An arginine projects from a helix of the target, a BolA family transcriptional regulator from unclassified Candidatus Pelagibacter, with leucines, lysines, a histidine and a tyrosine on the neighboring turns. An antibody Fv was varied against this protein, each variant built on the best so far, the working design. All structures and effects on binding described here came from computational prediction, not from experiment.

Target sequence: MKLEDNIKLKLEKNFSISNIKVVNNSKYHSNHKDSPNNNNSHFLIKIQNRSLSKENKLLVHRQIYSILKDEMKIIHALEIQISE

Starting Fv: VH: EVQLQESGPSLVKPSQTLSLTCSVTGDFVTSDFWSWIRKFPGNKLEYMGYIFDEDETYYHPSLKSRISITRDTSKNQYYLQLNSVTTEDTATYYCASEFSLVWGAGTTVTVSS VL: DIVLTQSPATLSVTPGDSVSLSCRASQSVGDYFHWYQQKSHESPRLLIKYTDDLESGIPSRFSGSGSGTDFTLSINSVETEDFGMYFCQQFFTEVTTFGGGTKLEIK

Co-folded model of the target and the binder:
């Protein structure tokens, strides 16, 4: 299972009603100075959820990083976008 | 790897504004939260606030009337302004990232007449 | 604000001893809890993330445990480089707070 698929499944389990897209952007960052893994280094998470979009952004980000704490051992950079 | 470096004056007079700069270098993600933390004499740490994205900020309630955190994305810098300082604002000031979990080296500011 | 109370304030040990540092929160913070080391004239160094997750590059003699309100940092067989200050941090609320620190010093 690709890492992006595992990330999506973990987030869907924890946010049960969210429309979640996980994009592996690692190929666009393969020449970055500190990129440790060209295939699994940079990810974008897009969450469409009206309730979450109104929550405190820092606390939602903390929740997502907690859910993904094991995956973050592999991932160098994570961007999170939450929308209505 | 992200790196953070504080800069600014080491001595500020009471009632003046303390202004510090945090320079961000290295490989970083734009969705991080950029914070200021200070350590008082006696080793007490205080979280001061953060800036996220363009202009979304949070300030500790005890500082809210006199603190401002801003950023300049073109320079990869963010800034602390603390108005009307007193000797109780003497501390080592750190900039830090919430999710890259990196701290700057710290800069010591003394507030004294 | 959530108050973190670290104990003891000072811990004097001989290298090779094993020690435990305590941090107690005034309300539950789940596992939203970090441990830092800070040596003189240096920035804080992250040791343990999310209660028990050892940061990359930190020696395995460091470990974290606990949950909710009671948290422990353990150092198995203290080495001379381990002397310094240790801080706990909760980030359960937007107003993140830190403990007062435990000084680990040579006996």
């Amino acid at each position: 299972m690709k890492l992006e698929d595992n990330i999506k499944l973990k987030l869907e389990k924890n946010f049960s009603i969210s429309n979640i897209k996980v994009v592996n952007n690692s190929k666009y960052h393969s020449n970055h100075k500190d990129s440790p893994n060209n295939n699994n280094s940079h990810f974008l998470i897009k969450i469409q959820n009206r309730s979450l979009s109104k929550e405190n952004k820092l606390l939602v980000h903390r929740q997502i990083y907690s859910i993904l704490k094991d995956e973050m051992k592999i991932i160098h950079a994570l961007e999170i976008q939450i929308s209505e | 790897e992200v790196q953070l470096q504080e800069s600014g004056p080491s001595l500020v007079k009471p009632s003046q504004t303390l202004s510090l700069t945090c320079s961000v270098t290295g490989d970083f993600v734009t969705s991080d939260f950029w914070s200021w933390i200070r350590k008082f004499p006696g080793n007490k740490l205080e979280y001061m606030g953060y800036i996220f994205d363009e202009d979304e900020t949070y300030y500790h309630p005890s500082l809210k009337s006199r603190i401002s955190i801003t950023r300049d994305t073109s320079k990869n810098q963010y800034y602390l302004q603390l108005n009307s300082v007193t000797t109780e604002d003497t501390a080592t000031y750190y900039c830090a990232s919430e999710f890259s979990l990196v701290w700057g080296a710290g800069t010591t500011v003394t507030v004294s007449s | 604000d959530i108050v973190l109370t670290q104990s003891p304030a000072t811990l004097s040990v001989t290298p090779g001893d094993s020690v435990s540092l305590s941090c107690r929160a005034s309300q539950s913070v789940g596992d939203y809890f970090h441990w830092y080391q800070q040596k003189s004239h240096e920035s804080p160094r992250l040791l343990i993330k999310y209660t028990d997750d050892l940061e990359s590059g930190i020696p395995s003699r460091f470990s974290g445990s606990g949950s909710g309100t009671d948290f422990t940092l353990s150092i198995n067989s203290v080495e001379t480089e381990d002397f310094g200050m240790y801080f706990c941090q909760q980030f359960f609320t937007e107003v993140t707070t830190f403990g007062g620190g435990t000084k680990l010093e040579i006996k």

Numbering is sequential along each chain. Antibody residues are marked heavy or light, and all others belong to the target.

## Variant 1: light Y32F

Light Y32F made a better predicted binder and became the working design. The starting Fv could not be placed reliably on the target, whereas light Phe32, in CDR-L1, now lay against Arg62, Gln63 and Ser66. Only a hydroxyl had been removed, which suggested that this stretch of helix preferred a ring with a nonpolar tip.

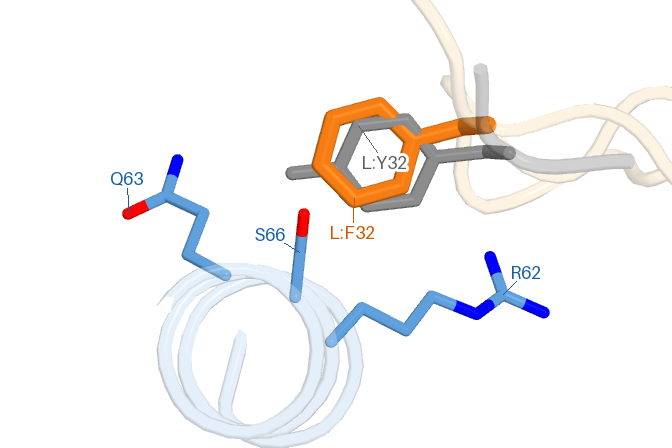
Light Y32F beside target Arg62, Gln63 and Ser66, with the old side chain gray, the new one orange and target residues blue. The close-ups each come from a single predicted structure, whose polar contacts are dashed; the text goes by what most predictions agree on, which may be fewer bonds.

## Variant 2: heavy F99L

Heavy F99L was predicted to weaken binding greatly and was dropped. In CDR-H3, heavy Phe99 had nestled among Leu58, His61, Arg62 and Tyr65; with leucine, no convincing complex emerged. The shorter, branched side chain probably fitted that surface poorly.

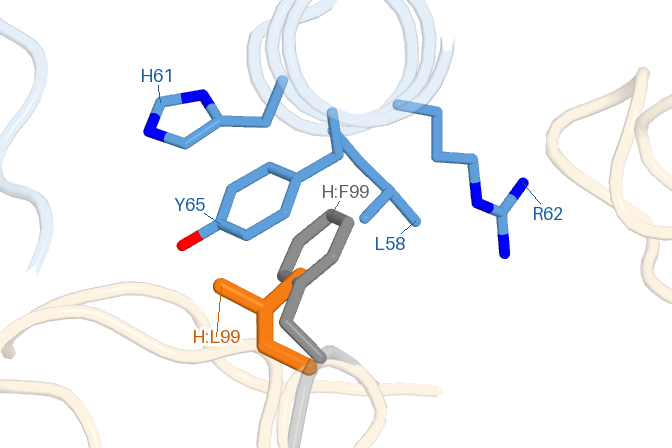
Heavy F99L, laid onto the earlier design's pose, with target Leu58, His61, Arg62 and Tyr65.

## Variant 3: light E94D

Light E94D left predicted binding essentially unchanged, so glutamate stayed. This CDR-L3 residue had rested on Asn56 and hydrogen-bonded to it, while the shorter aspartate only grazed Asn56, Leu58, Leu59 and Arg62. The bond apparently contributed little.

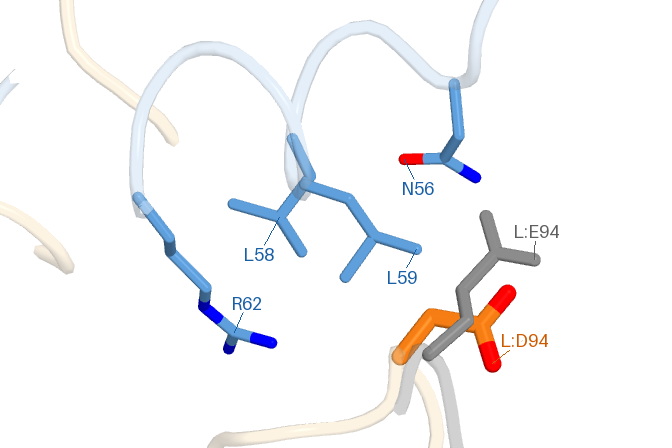
Light E94D with target Asn56, Leu58, Leu59 and Arg62.

## Variant 4: light T93Y

Light T93Y underperformed in silico and was set aside. Light Thr93, in CDR-L3, had hydrogen-bonded to Arg62 through its backbone, and the variant's placement became uncertain. Tyrosine offers the same backbone atoms, so its bulk or an altered loop shape may have been responsible.

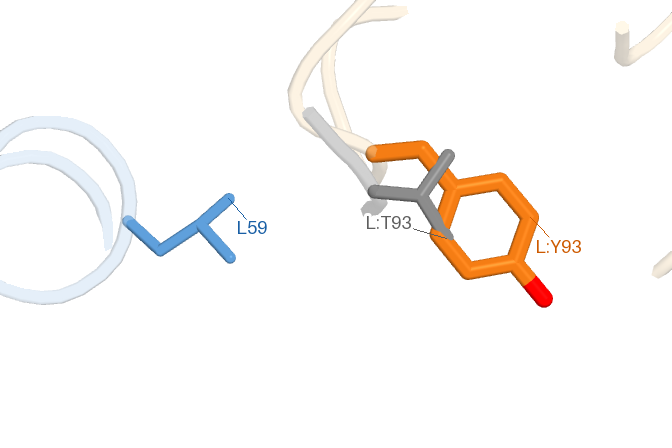
Light T93Y near target Leu59.

## Variant 5: heavy F33H + F99L

Heavy F33H + F99L gave a far poorer predicted binder, and neither mutation was kept. Heavy Phe33, in CDR-H1, had covered Lys57, Leu58 and His61, adjoining the patch under heavy Phe99. Without both rings, the Fv had no dependable pose. Since heavy F99L had done similar damage alone, the histidine's effect could not be read.

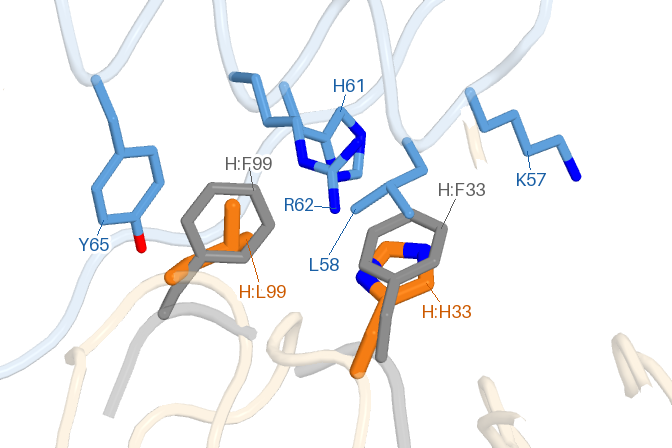
Heavy F33H + F99L with target Lys57, Leu58, His61, Arg62 and Tyr65.

## Variant 6: heavy F33M + light F32W

Heavy F33M + light F32W was computed to be unfavorable and was discarded. Methionine kept Leu58 but lost Lys57 and His61, while tryptophan met the same partners as light Phe32. Among other shifts, heavy Asp53 gained a salt bridge to Lys57, and light Asp31 lost one to Lys69. Thinner packing at heavy 33 was a plausible cause, though neither mutation was tested alone.

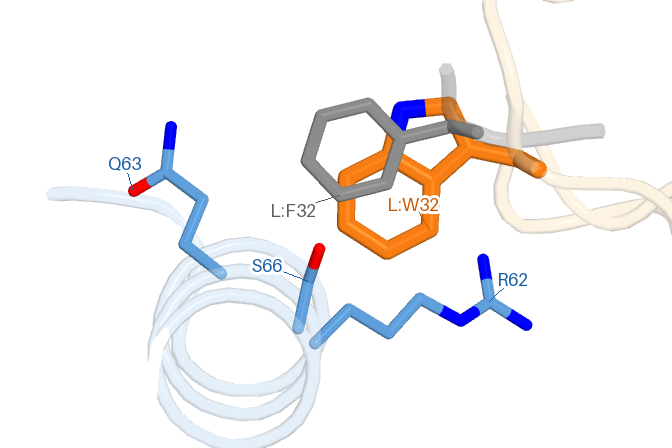
Light F32W with target Arg62, Gln63 and Ser66.

## Variant 7: heavy F99W

Heavy F99W was predicted to diminish binding sharply, and phenylalanine remained. Its packing along the helix from Leu58 to Tyr65 gave way to a poorly defined complex. Aromatic character was evidently not enough, and the indole may have been too large.

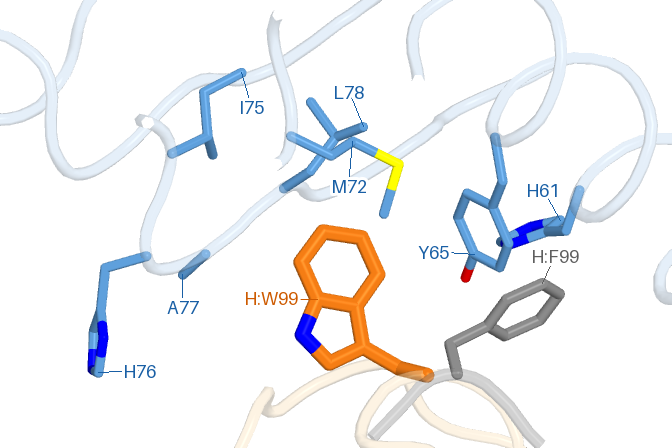
Heavy F99W with target His61, Tyr65, Met72, Ile75, His76, Ala77 and Leu78.

## Variant 8: heavy E98A

With heavy E98A, the Fv underperformed badly in silico, so the working design stood. Heavy Glu98, in CDR-H3, had formed a salt bridge with Arg62 while leaning on Leu58. Alanine has neither the charge nor the reach, which likely explained why no trustworthy pose was found.

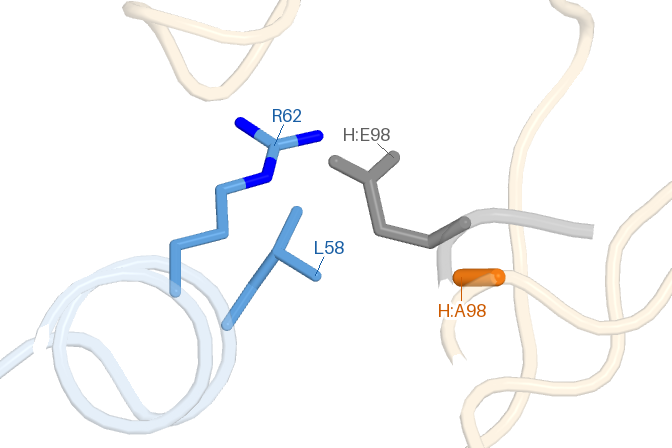
Heavy E98A with target Leu58 and Arg62.

## Variant 9: heavy E98L

Heavy E98L was a poorer predicted binder and was not retained. Leucine could in principle have preserved nonpolar contact with Leu58, yet the docking was again uncertain. Taken with the alanine result, this pointed to the charge pairing with Arg62 as glutamate's main contribution.

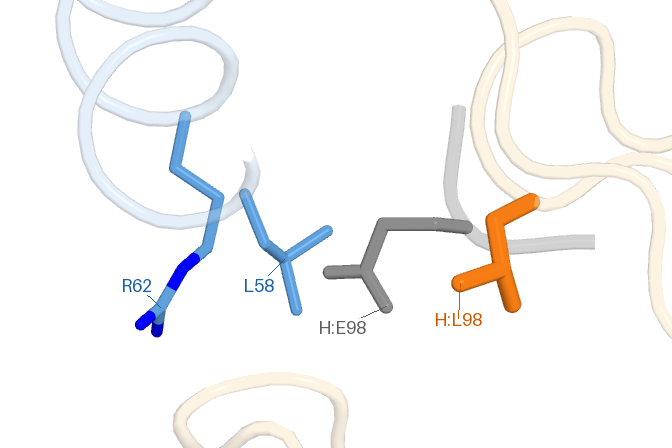
Heavy E98L with target Leu58 and Arg62.

## Variant 10: light V29I + F92Y

Light V29I + F92Y was predicted to strengthen binding, and both mutations were carried forward. Light 29, in CDR-L1, made no lasting target contact before or after, and either ring at light 92, in CDR-L3, merely brushed Leu59. Light Glu94 also stopped packing against Asn56. These contacts did not explain the gain.

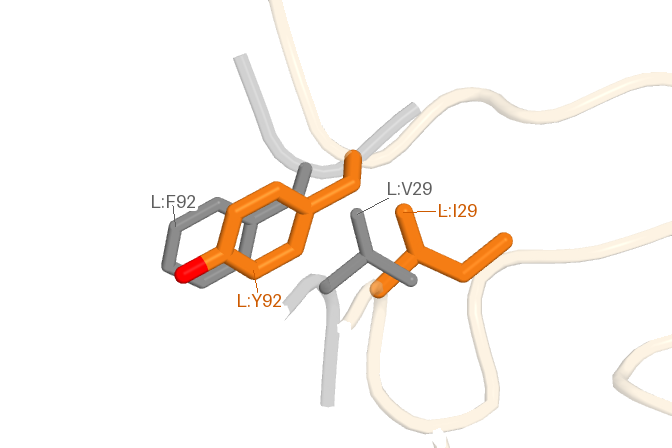
Light V29I + F92Y, with no target residue close enough to be drawn.

## Variant 11: heavy F52D

Heavy F52D was computed to be favorable and joined the working design. In CDR-H2, a ring lying against Lys57 became a carboxylate forming a salt bridge with it, plausibly a better match for the lysine's charge. Heavy Asp27 gained a hydrogen bond to His76, and heavy Ser31 one to the Leu78 backbone. Salt bridges from heavy Glu56 to Lys57 and from light Asp31 to Lys69 were lost.

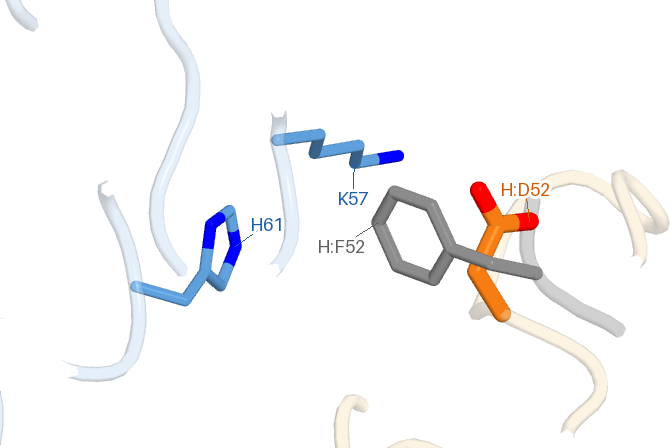
Heavy F52D with target Lys57 and His61.

## Variant 12: heavy F99M + light F91V

Heavy F99M + light F91V outperformed the working design in silico and replaced it. Methionine gave up Leu58 but held His61, Arg62 and Tyr65. In CDR-L3, valine preserved both the packing and the backbone hydrogen bond to Arg62.

Heavy Asp52 lost its salt bridge, while CDR-H1 rearranged along a target strand. Heavy Thr30 took over the bond to the Leu78 backbone, and heavy Ser31 paired main chain to main chain with Leu78 and also bonded to the Ile80 backbone. Flexible, unbranched methionine may have fitted where leucine and tryptophan had not, but the background had changed and neither mutation could be credited separately.

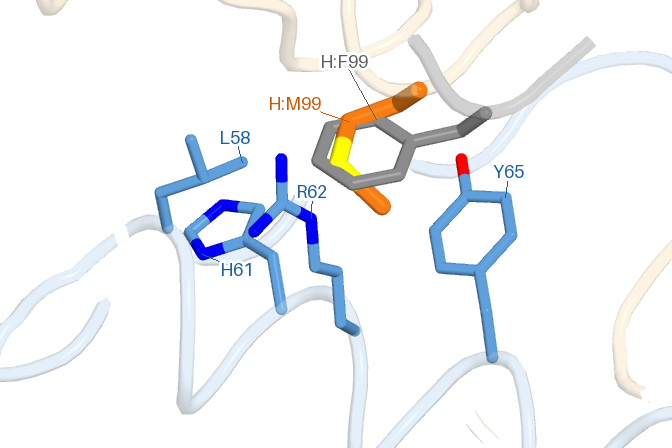
Heavy F99M with target Leu58, His61, Arg62 and Tyr65.

## Variant 13: heavy S31N

Heavy S31N was computed to be roughly neutral and was not adopted. Asparagine kept the bond to the Ile80 backbone and added contact with Glu79, but the main-chain pairing with Leu78 disappeared. Gain and loss may have cancelled.

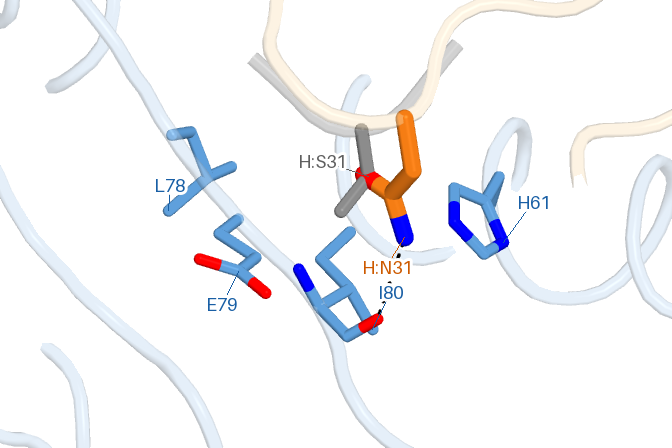
Heavy S31N with target His61, Leu78, Glu79 and Ile80.

## Variant 14: heavy F33Y + E98D

Heavy F33Y + E98D was predicted to weaken binding and was left behind. Tyrosine retained the ring's contacts and added hydrogen bonds to His61 and the Lys57 backbone. Aspartate still paired with Arg62 but no longer reached Leu58. Heavy Ser31 lost its bond to Ile80, and Lys57 exchanged heavy Asp53 for heavy Asp52. The added polar bonds seemingly did not repay the losses, although the two mutations' effects could not be separated.

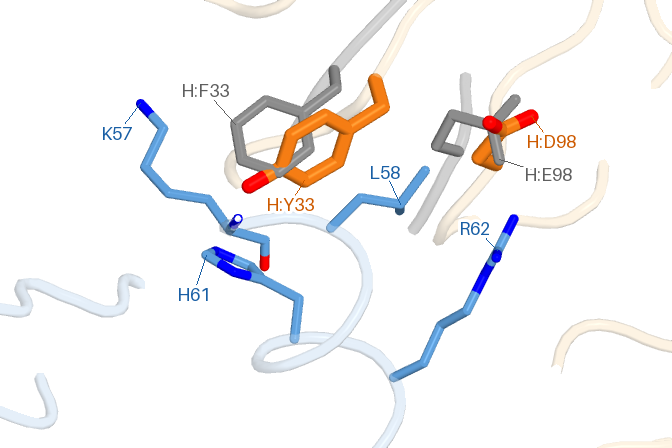
Heavy F33Y + E98D with target Lys57, Leu58, His61 and Arg62.

## Variant 15: heavy Y50T

Heavy Y50T yielded a poorer predicted binder, so tyrosine stayed in CDR-H2. Threonine still touched Leu58 but lacked the hydrogen bond to Asn56. Heavy Thr30's bond and heavy Ser31's main-chain bond to Leu78 were lost, as was light Phe32's contact with Arg62, although a few earlier contacts returned. The long phenol side chain may have helped set the angle of the whole Fv.

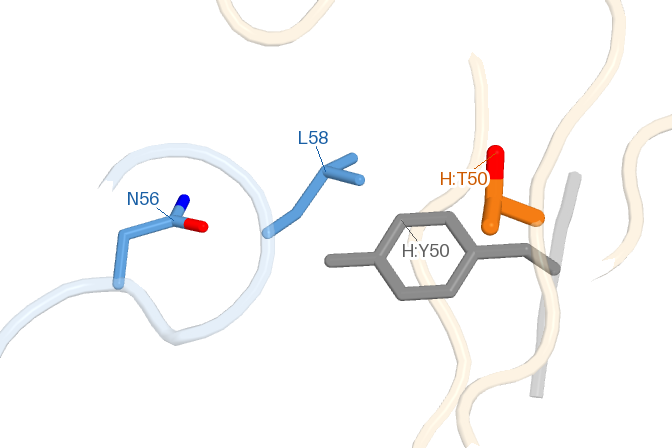
Heavy Y50T with target Asn56 and Leu58.

## The final design

The best design was variant 12, a far better predicted binder than the start, with a confidently modelled interface. It carried heavy F52D + F99M and light V29I + Y32F + F91V + F92Y.

Final Fv: VH: EVQLQESGPSLVKPSQTLSLTCSVTGDFVTSDFWSWIRKFPGNKLEYMGYIDDEDETYYHPSLKSRISITRDTSKNQYYLQLNSVTTEDTATYYCASEMSLVWGAGTTVTVSS VL: DIVLTQSPATLSVTPGDSVSLSCRASQSIGDFFHWYQQKSHESPRLLIKYTDDLESGIPSRFSGSGSGTDFTLSINSVETEDFGMYFCQQVYTEVTTFGGGTKLEIK

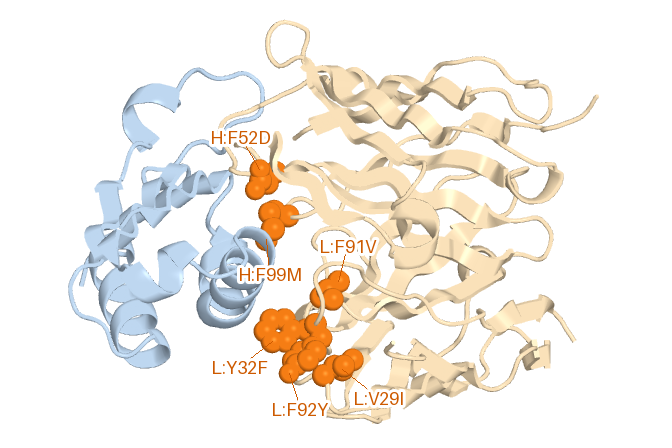
The final complex, with the target pale blue, the binder pale orange and side chains that differ from the start as orange spheres.

## What the predictions favored

The predictions favored a binder that surrounded Arg62, with glutamate at heavy 98, backbone hydrogen bonds from light Val91 and light Thr93, and phenylalanine at light 32. The adjacent helix surface suited phenylalanine at heavy 33 and tyrosine at heavy 50. Heavy 99 took phenylalanine or, alongside light Val91, methionine.

Acidic side chains met the flanking lysines: heavy Asp53 and heavy Glu54 at Lys57, and light Asp31 and light Asp52 at Lys69, where light Tyr50 also lay along the helix. Aspartate was preferred to phenylalanine at heavy 52, although its own salt bridge did not persist. Small polar residues at heavy 30 and 31 engaged the strand backbone at Leu78 and Ile80.

The predictions argued against nonpolar replacements at heavy 98, leucine or tryptophan at heavy 99, tyrosine at light 93 and threonine at heavy 50. Replacing heavy Phe33 also looked unfavorable, but that was seen only in combination with other mutations.